The target is an HTH hxlR-type domain-containing protein.

Target sequence: MSNYATSNLLGQVLSNECPSREILEHLTTKWSVLVLRCLSDGIHRFSELRQRIDGVSEKMLAQTLKVLEKDGFLIRTVYPVVPPKVEYQLTILGSQAAEKLNHLIGWIERNLPEIMENKQRAAPLL

Starting minibinder sequence: PEKLSDKELKKEFKKALKRLKKIAEKKGDEEAAKFLKMVIESIEKVPISKDVLYSVRDAIILFYSIADDPEEEELADAAFDLFKYVR

Predicted structure:
């Protein structure tokens, strides 16, 4: 494990070129959050994820899965059956990340009425 | 018309998947090449169905995972685009 200066660990995500900032960006895209939410429910095929995630294109979903797989948050399993299939599931690390993001989602959902009221008050009256 | 017949879809999917398979073979990725071959054979032998179309998508996403550059990713994207012609 590389030994960074201890006083900088808490501030690393605020640094422009910090590796943790890259991971934060990967995890917090709209599509990443939704993929991780779906996979919290269990194993999915690509087509099942696409059907569950409204508005995602095949390109965006494919790119999202590739990034999350490369970062080690999910694994892909290839089944050479007839017809052949591919499945995705969370790793242990991916489950831990999804748990944190699901808590954020839950907070949003619980506070949505107040948030929507606040937005309504701020909306232009044109 | 915007949609393709099953015959035309099989022809277009098979053409796209063979192109992807050739690249997987050149990269030495035997597992991906074998998977793509199995899906191509499924398309040739049976009517287009939900299960076959799911496998076609799986083959494209498997190729996407091994793609190393934007040109290879664009081929996978073009294969995904064929689904706009499916009923």
């Amino acid at each position: 494990m590389s030994n960074y200066a201890t006083s900088n660990l808490l501030g690393q995500v605020l640094s422009n070129e910090c590796p943790s900032r890259e991971i934060l960006e990967h995890l917090t895209t709209k599509w990443s959050v939704l993929v991780l939410r779906c996979l919290s429910d269990g194993i999915h095929r690509f087509s099942e994820l696409r059907q569950r995630i409204d508005g995602v294109s095949e390109k965006m979903l494919a790119q999202t899965l590739k990034v999350l797989e490369k970062d080690g948050f999910l694994i892909r399993t290839v089944y050479p059956v007839v017809p052949p299939k591919v499945e995705y599931q969370l790793t242990i690390l991916g489950s831990q990340a999804a748990e944190k993001l699901n808590h954020l989602i839950g907070w949003i959902e619980r506070n949505l009425p107040e948030i929507m009221e606040n937005k309504q008050r701020a909306a232009p009256l044109l | 018309p915007e949609k393709l017949s099953d015959k035309e879809l099989k022809k277009e999917f098979k053409k796209a998947l063979k192109r992807l398979k050739k690249i997987a073979e050149k990269k030495g990725d035997e597992e991906a090449a074998k998977f793509l071959k199995m899906v191509i054979e499924s398309i040739e032998k049976v009517p287009i169905s939900k299960d076959v179309l799911y496998s076609v998508r799986d083959a494209i996403i498997l190729f996407y995972s091994i793609a190393d550059d934007p040109e290879e990713e664009e081929l996978a994207d073009a294969a995904f685009d064929l689904f706009k012609y499916v009923r």

All structures and outcomes here are computed, not measured, with each effect judged from a predicted interface.

Q: What does Phe83Leu do in the binder's fourth helix?

A: Predicted binding stays about level, so the starting design remains the running best. Phe83 has no consistent contact with the target, and the smaller leucine only grazes target Glu58.

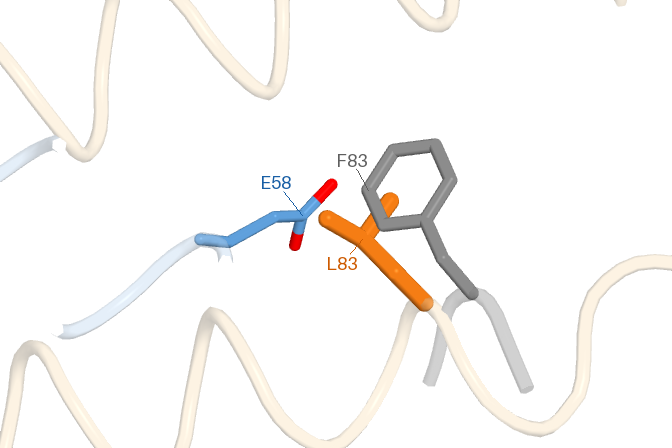
Phe83Leu near target Glu58, with the old side chain gray, the new one orange and the target's residues blue. The close-ups each come from a single predicted structure, whose polar contacts are dashed; the text counts only contacts that most of the models share.

Q: How does Glu73Ile fare in the same helix?

A: It makes no appreciable difference in silico and is not kept. Glu73 forms a salt bridge with target Lys66, whereas uncharged isoleucine finds no lasting partner. The bridge appears dispensable.

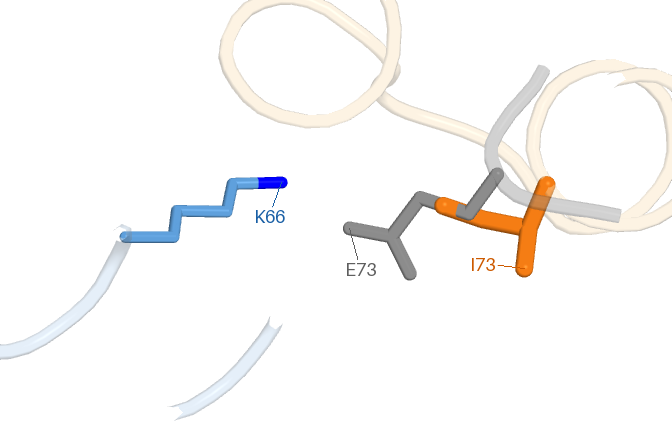
Glu73Ile, shown with target Lys66.

Q: What happens with Asp58Ile, in the third helix?

A: The candidate is predicted to bind far more weakly and is dropped. Asp58 forms a salt bridge with target Arg45, rests against Lys85 and Val86, and hydrogen-bonds to the Val86 backbone. Isoleucine can make neither polar interaction, which may be why the binder can no longer be placed reliably on the target.

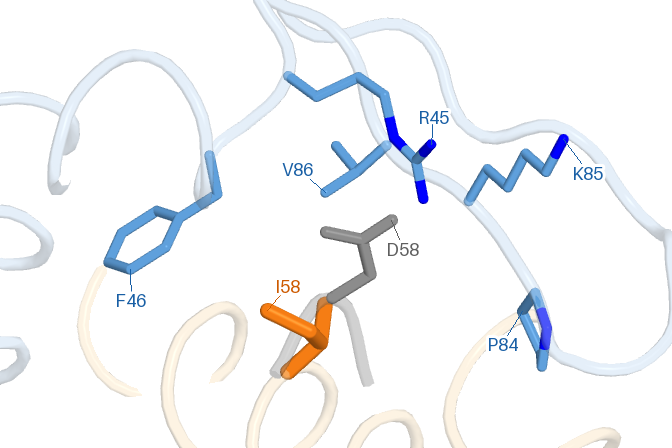
Asp58Ile among target Arg45, Lys85 and Val86.

Q: And Asp58Trp?

A: This candidate underperforms by a wide margin in silico, again with no trustworthy binding arrangement, so Asp58 stays. A large aromatic ring seems unable to replace a compact carboxylate that pairs with target Arg45 and the Val86 backbone.

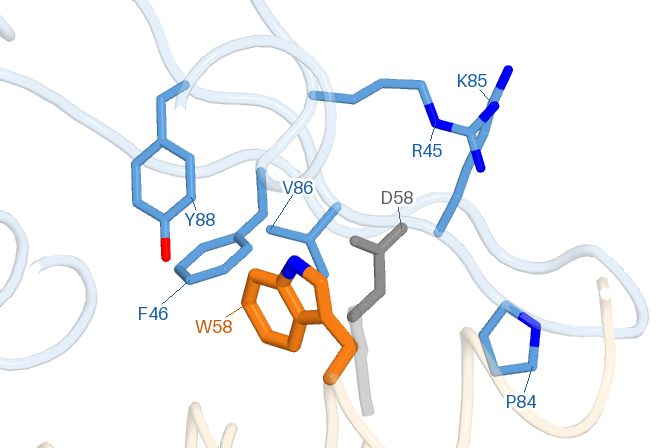
Asp58Trp with target Arg45, Phe46, Val86 and Tyr88.

Q: What comes of Tyr54Asp, a turn earlier in that helix?

A: It is predicted to bind more tightly and becomes the running best. Tyrosine lies against target Arg45 and Ser47 and hydrogen-bonds to Gln51. Aspartate trades these contacts for a hydrogen bond to Ser47. A short, negative side chain plausibly suits this polar patch near Arg45, although it forms no salt bridge in this candidate.

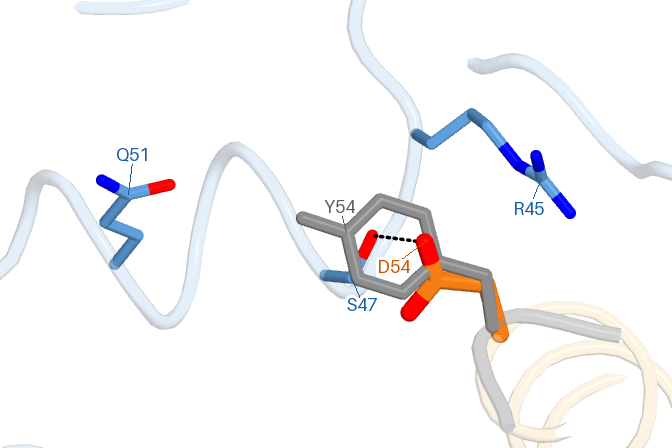
Tyr54Asp beside target Arg45, Ser47 and Gln51.

Q: With Asp54 in place, what is the effect of Asp58Ser?

A: Binding is predicted to be weaker, and the change is discarded. Serine still touches target Val86 but loses the bond to its backbone, the Arg45 salt bridge and the Lys85 contact. Binder Phe35 also leaves target Lys85, while binder Ser65 and Ala67 lose hydrogen bonds to target Arg76 and Lys66, respectively. Binder Asp51 and Asp54 now pair with target Arg45, which suggests that satisfying this charge does not replace everything Asp58 provides.

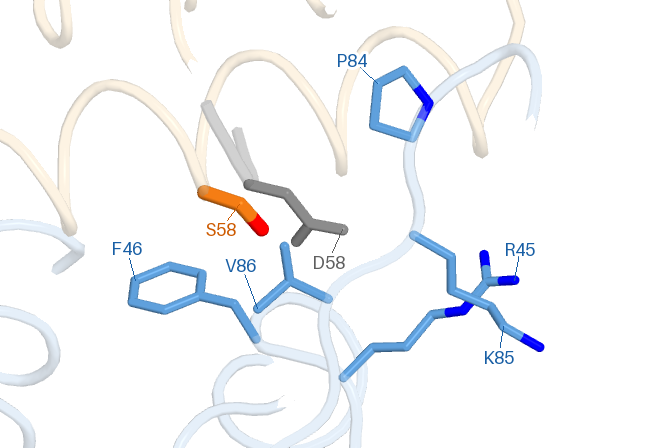
Asp58Ser with target Arg45, Lys85 and Val86.

Q: How does Val46Met, in a binder loop, compare?

A: It outperforms the running best in silico and is carried forward with Asp54. Valine makes no persistent contact, but methionine lies against target Pro83. Its longer, flexible side chain probably bridges the gap to the nonpolar proline ring.

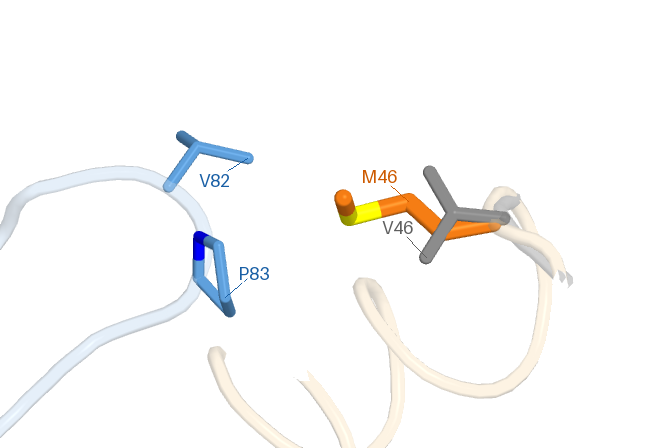
Val46Met near target Val82 and Pro83.

Q: What does Ile61Ala do in the third helix?

A: The candidate is predicted to bind more tightly, so Ala61 joins Asp54 and Met46 in the running best. Isoleucine touches target Phe46 and Ala62, while alanine keeps only Phe46. Meanwhile, binder Asp54 settles against target Ser47. Removing a bulky, branched side chain may let the helix seat more comfortably.

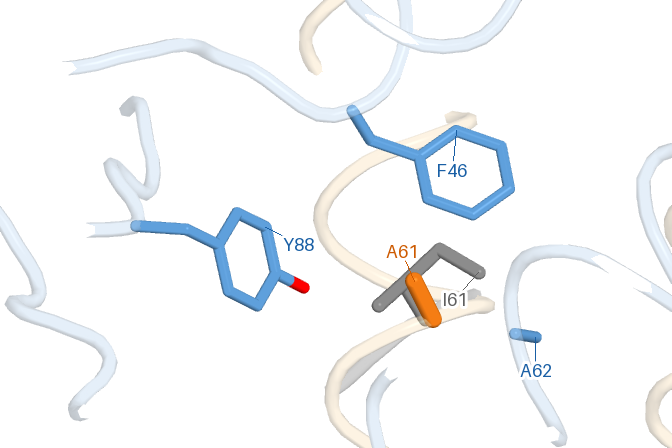
Ile61Ala with target Phe46, Ala62 and Tyr88.

Q: What follows from Tyr64Phe, which removes a hydroxyl group?

A: The computed result is essentially a tie, and Tyr64 stays. Both rings rest on target Ala62 and Gln63, and the backbone hydrogen bond to target Lys66 persists. Phenylalanine adds packing against target Lys59 and Lys66 without evident benefit, and the hydroxyl seems unnecessary.

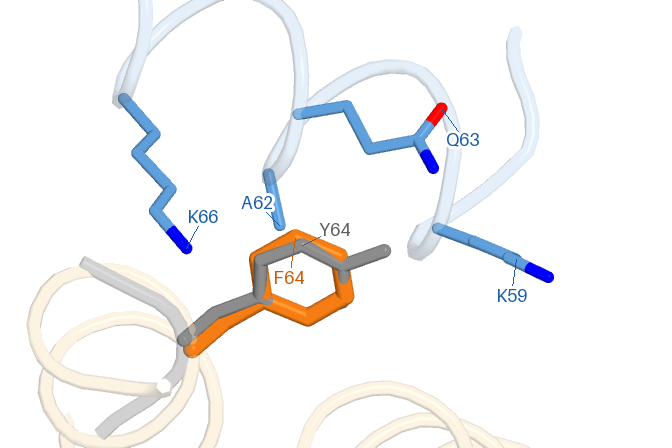
Tyr64Phe among target Lys59, Ala62, Gln63 and Lys66.

Q: How does the binder respond to Ser55Ala?

A: Predicted affinity hardly moves, leaving the running best as it is. Serine touches target Pro83 and hydrogen-bonds to the Pro84 backbone, whereas alanine simply sits against Pro84. Nonpolar contact may offset the lost bond, or the bond may contribute little.

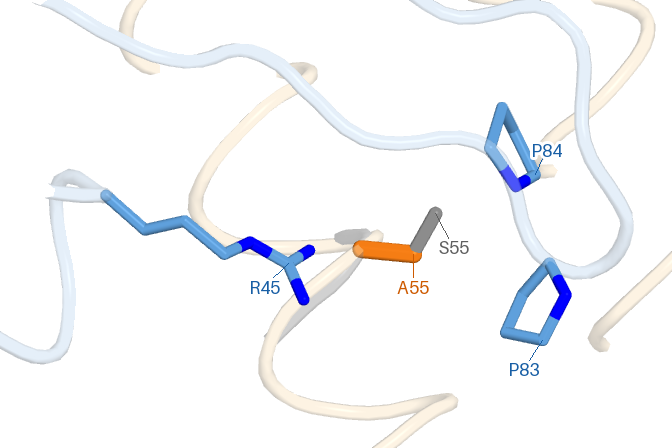
Ser55Ala beside target Pro83 and Pro84.

Q: What about Glu73Pro, back in the fourth helix?

A: It performs much like the running best in silico and is set aside. The salt bridge to target Lys66 disappears, as does the backbone hydrogen bond from binder Tyr64 to that lysine. Together with Glu73Ile, this suggests that little depends on holding Lys66.

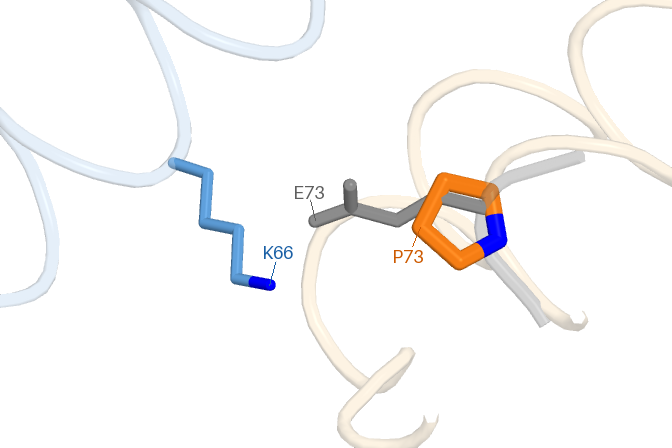
Glu73Pro, shown with target Lys66.

Q: In the second helix, what does Glu31His do?

A: Modelled binding is about the same, so Glu31 remains. Glutamate only brushes target Val78, and histidine has no regular contact, as might be expected at the edge of an interface.

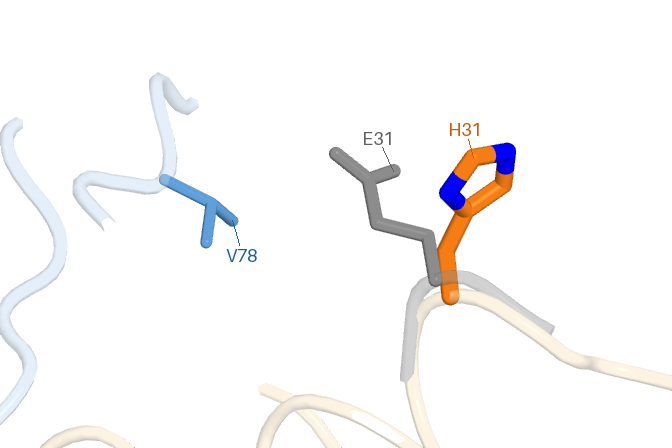
Glu31His near target Val78.

Q: How does Arg57Pro turn out in the third helix?

A: The candidate roughly matches the running best in silico and is not adopted. Proline keeps arginine's contact with target Phe46 but gives up both a salt bridge to target Glu58 and a close approach to the like-charged Arg50. Losing attraction and repulsion together may even out. Binder Asp54 and Ser55 also stop packing against target Ser47 and Pro83, respectively. Proline usually strains a helix, and the contacts do not explain why it is tolerated here.

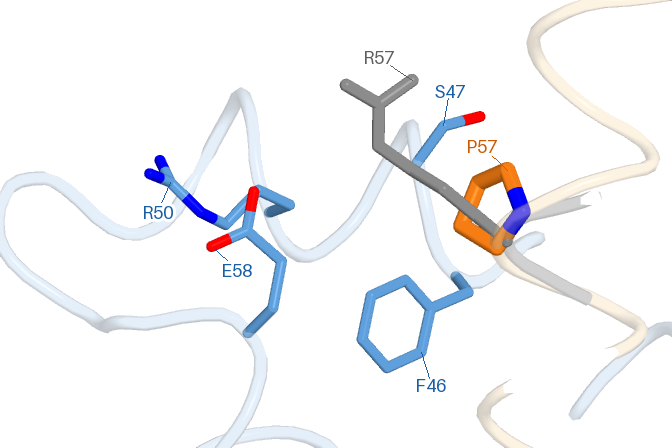
Arg57Pro with target Phe46, Arg50 and Glu58.

Q: What is the result of Met38Tyr, in the second helix?

A: Little changes in predicted binding, and Met38 is retained. Methionine lies across target Pro80 and Pro84, while the stiffer tyrosine merely skims Pro84. Neighbouring binder residues may cover this loop well enough.

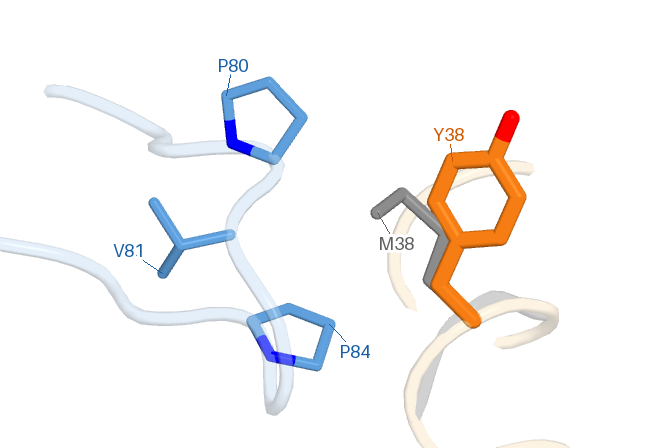
Met38Tyr beside target Pro80, Val81 and Pro84.

Q: What happens when Ala61Asp introduces a charge?

A: The two designs come out about even in silico, so Ala61 stays. Aspartate preserves the contact with target Phe46 and adds a hydrogen bond to target Tyr88, perhaps just repaying the cost of partly burying a charge. The position seems to accept either polarity in a side chain smaller than isoleucine.

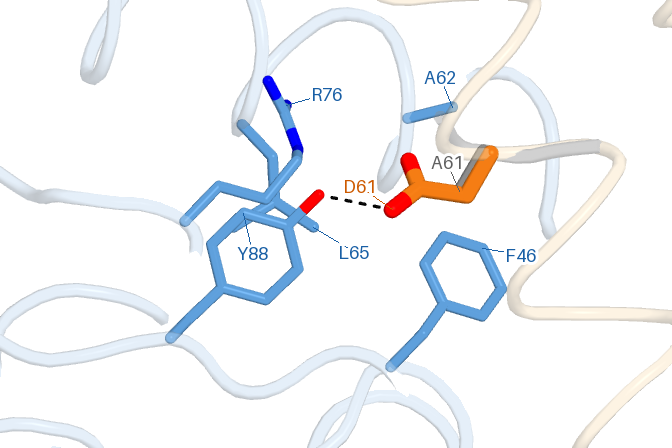
Ala61Asp with target Phe46, Arg76 and Tyr88.

Q: How does Phe35Ile fare in the second helix?

A: It is predicted to bind about as tightly as the running best and is not carried forward. Isoleucine keeps the ring's contacts with target Val78 and Pro84, loses Lys85 and Val86, and picks up Pro80. Binder Glu31 and Leu62 gain packing against target Val78, while binder Asp51 leaves target Pro83. This largely nonpolar surface appears to allow alternative arrangements.

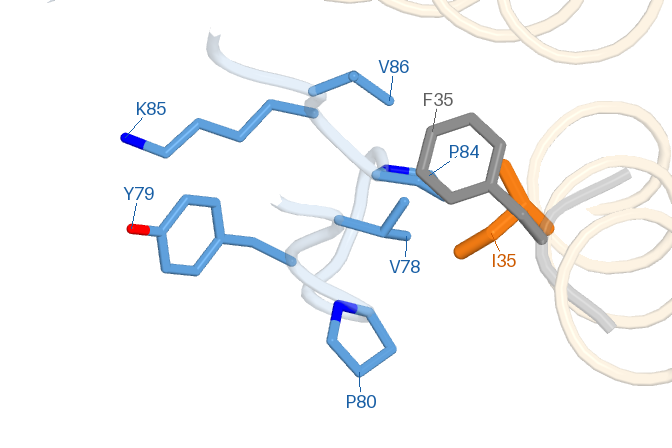
Phe35Ile among target Val78, Pro80, Pro84, Lys85 and Val86.

Q: Which design is best overall?

A: The one combining Tyr54Asp, Val46Met and Ile61Ala. It is predicted to bind far more tightly than the start, and its interface is modelled with confidence.

Final sequence: PEKLSDKELKKEFKKALKRLKKIAEKKGDEEAAKFLKMVIESIEKMPISKDVLDSVRDAIALFYSIADDPEEEELADAAFDLFKYVR

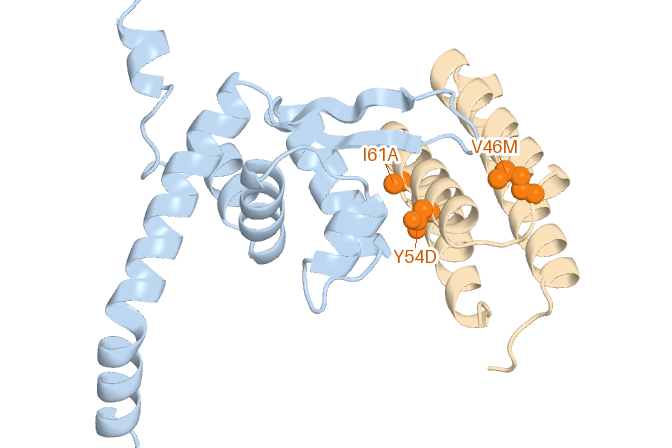
The whole final complex, with the target pale blue, the binder pale orange and the side chains that differ from the start as orange spheres.

Q: What does this target want from a binder?

A: The predictions most strongly favor aspartate at binder position 58, where it engages target Arg45 and the Val86 backbone. They also favor a short acidic residue at 54 beside target Ser47, a long nonpolar one at 46 reaching target Pro83, and a small one at 61 against target Phe46.

Around these, binder Phe35, Met38 and Val39 cover the target's proline-rich loop, and an aromatic ring at binder position 64 meets target Ala62 and Gln63. Binder Asp77 pairs with target Lys59 and binder Phe80 rests on target Phe46, though these, like Val39, are untested. Binder positions 31, 35, 38, 55, 57, 64, 73 and 83 tolerate the individual changes tried without predicted gain.

The predictions argue against tyrosine at 54, isoleucine at 61 and, above all, replacing Asp58, especially with a bulky hydrophobic residue.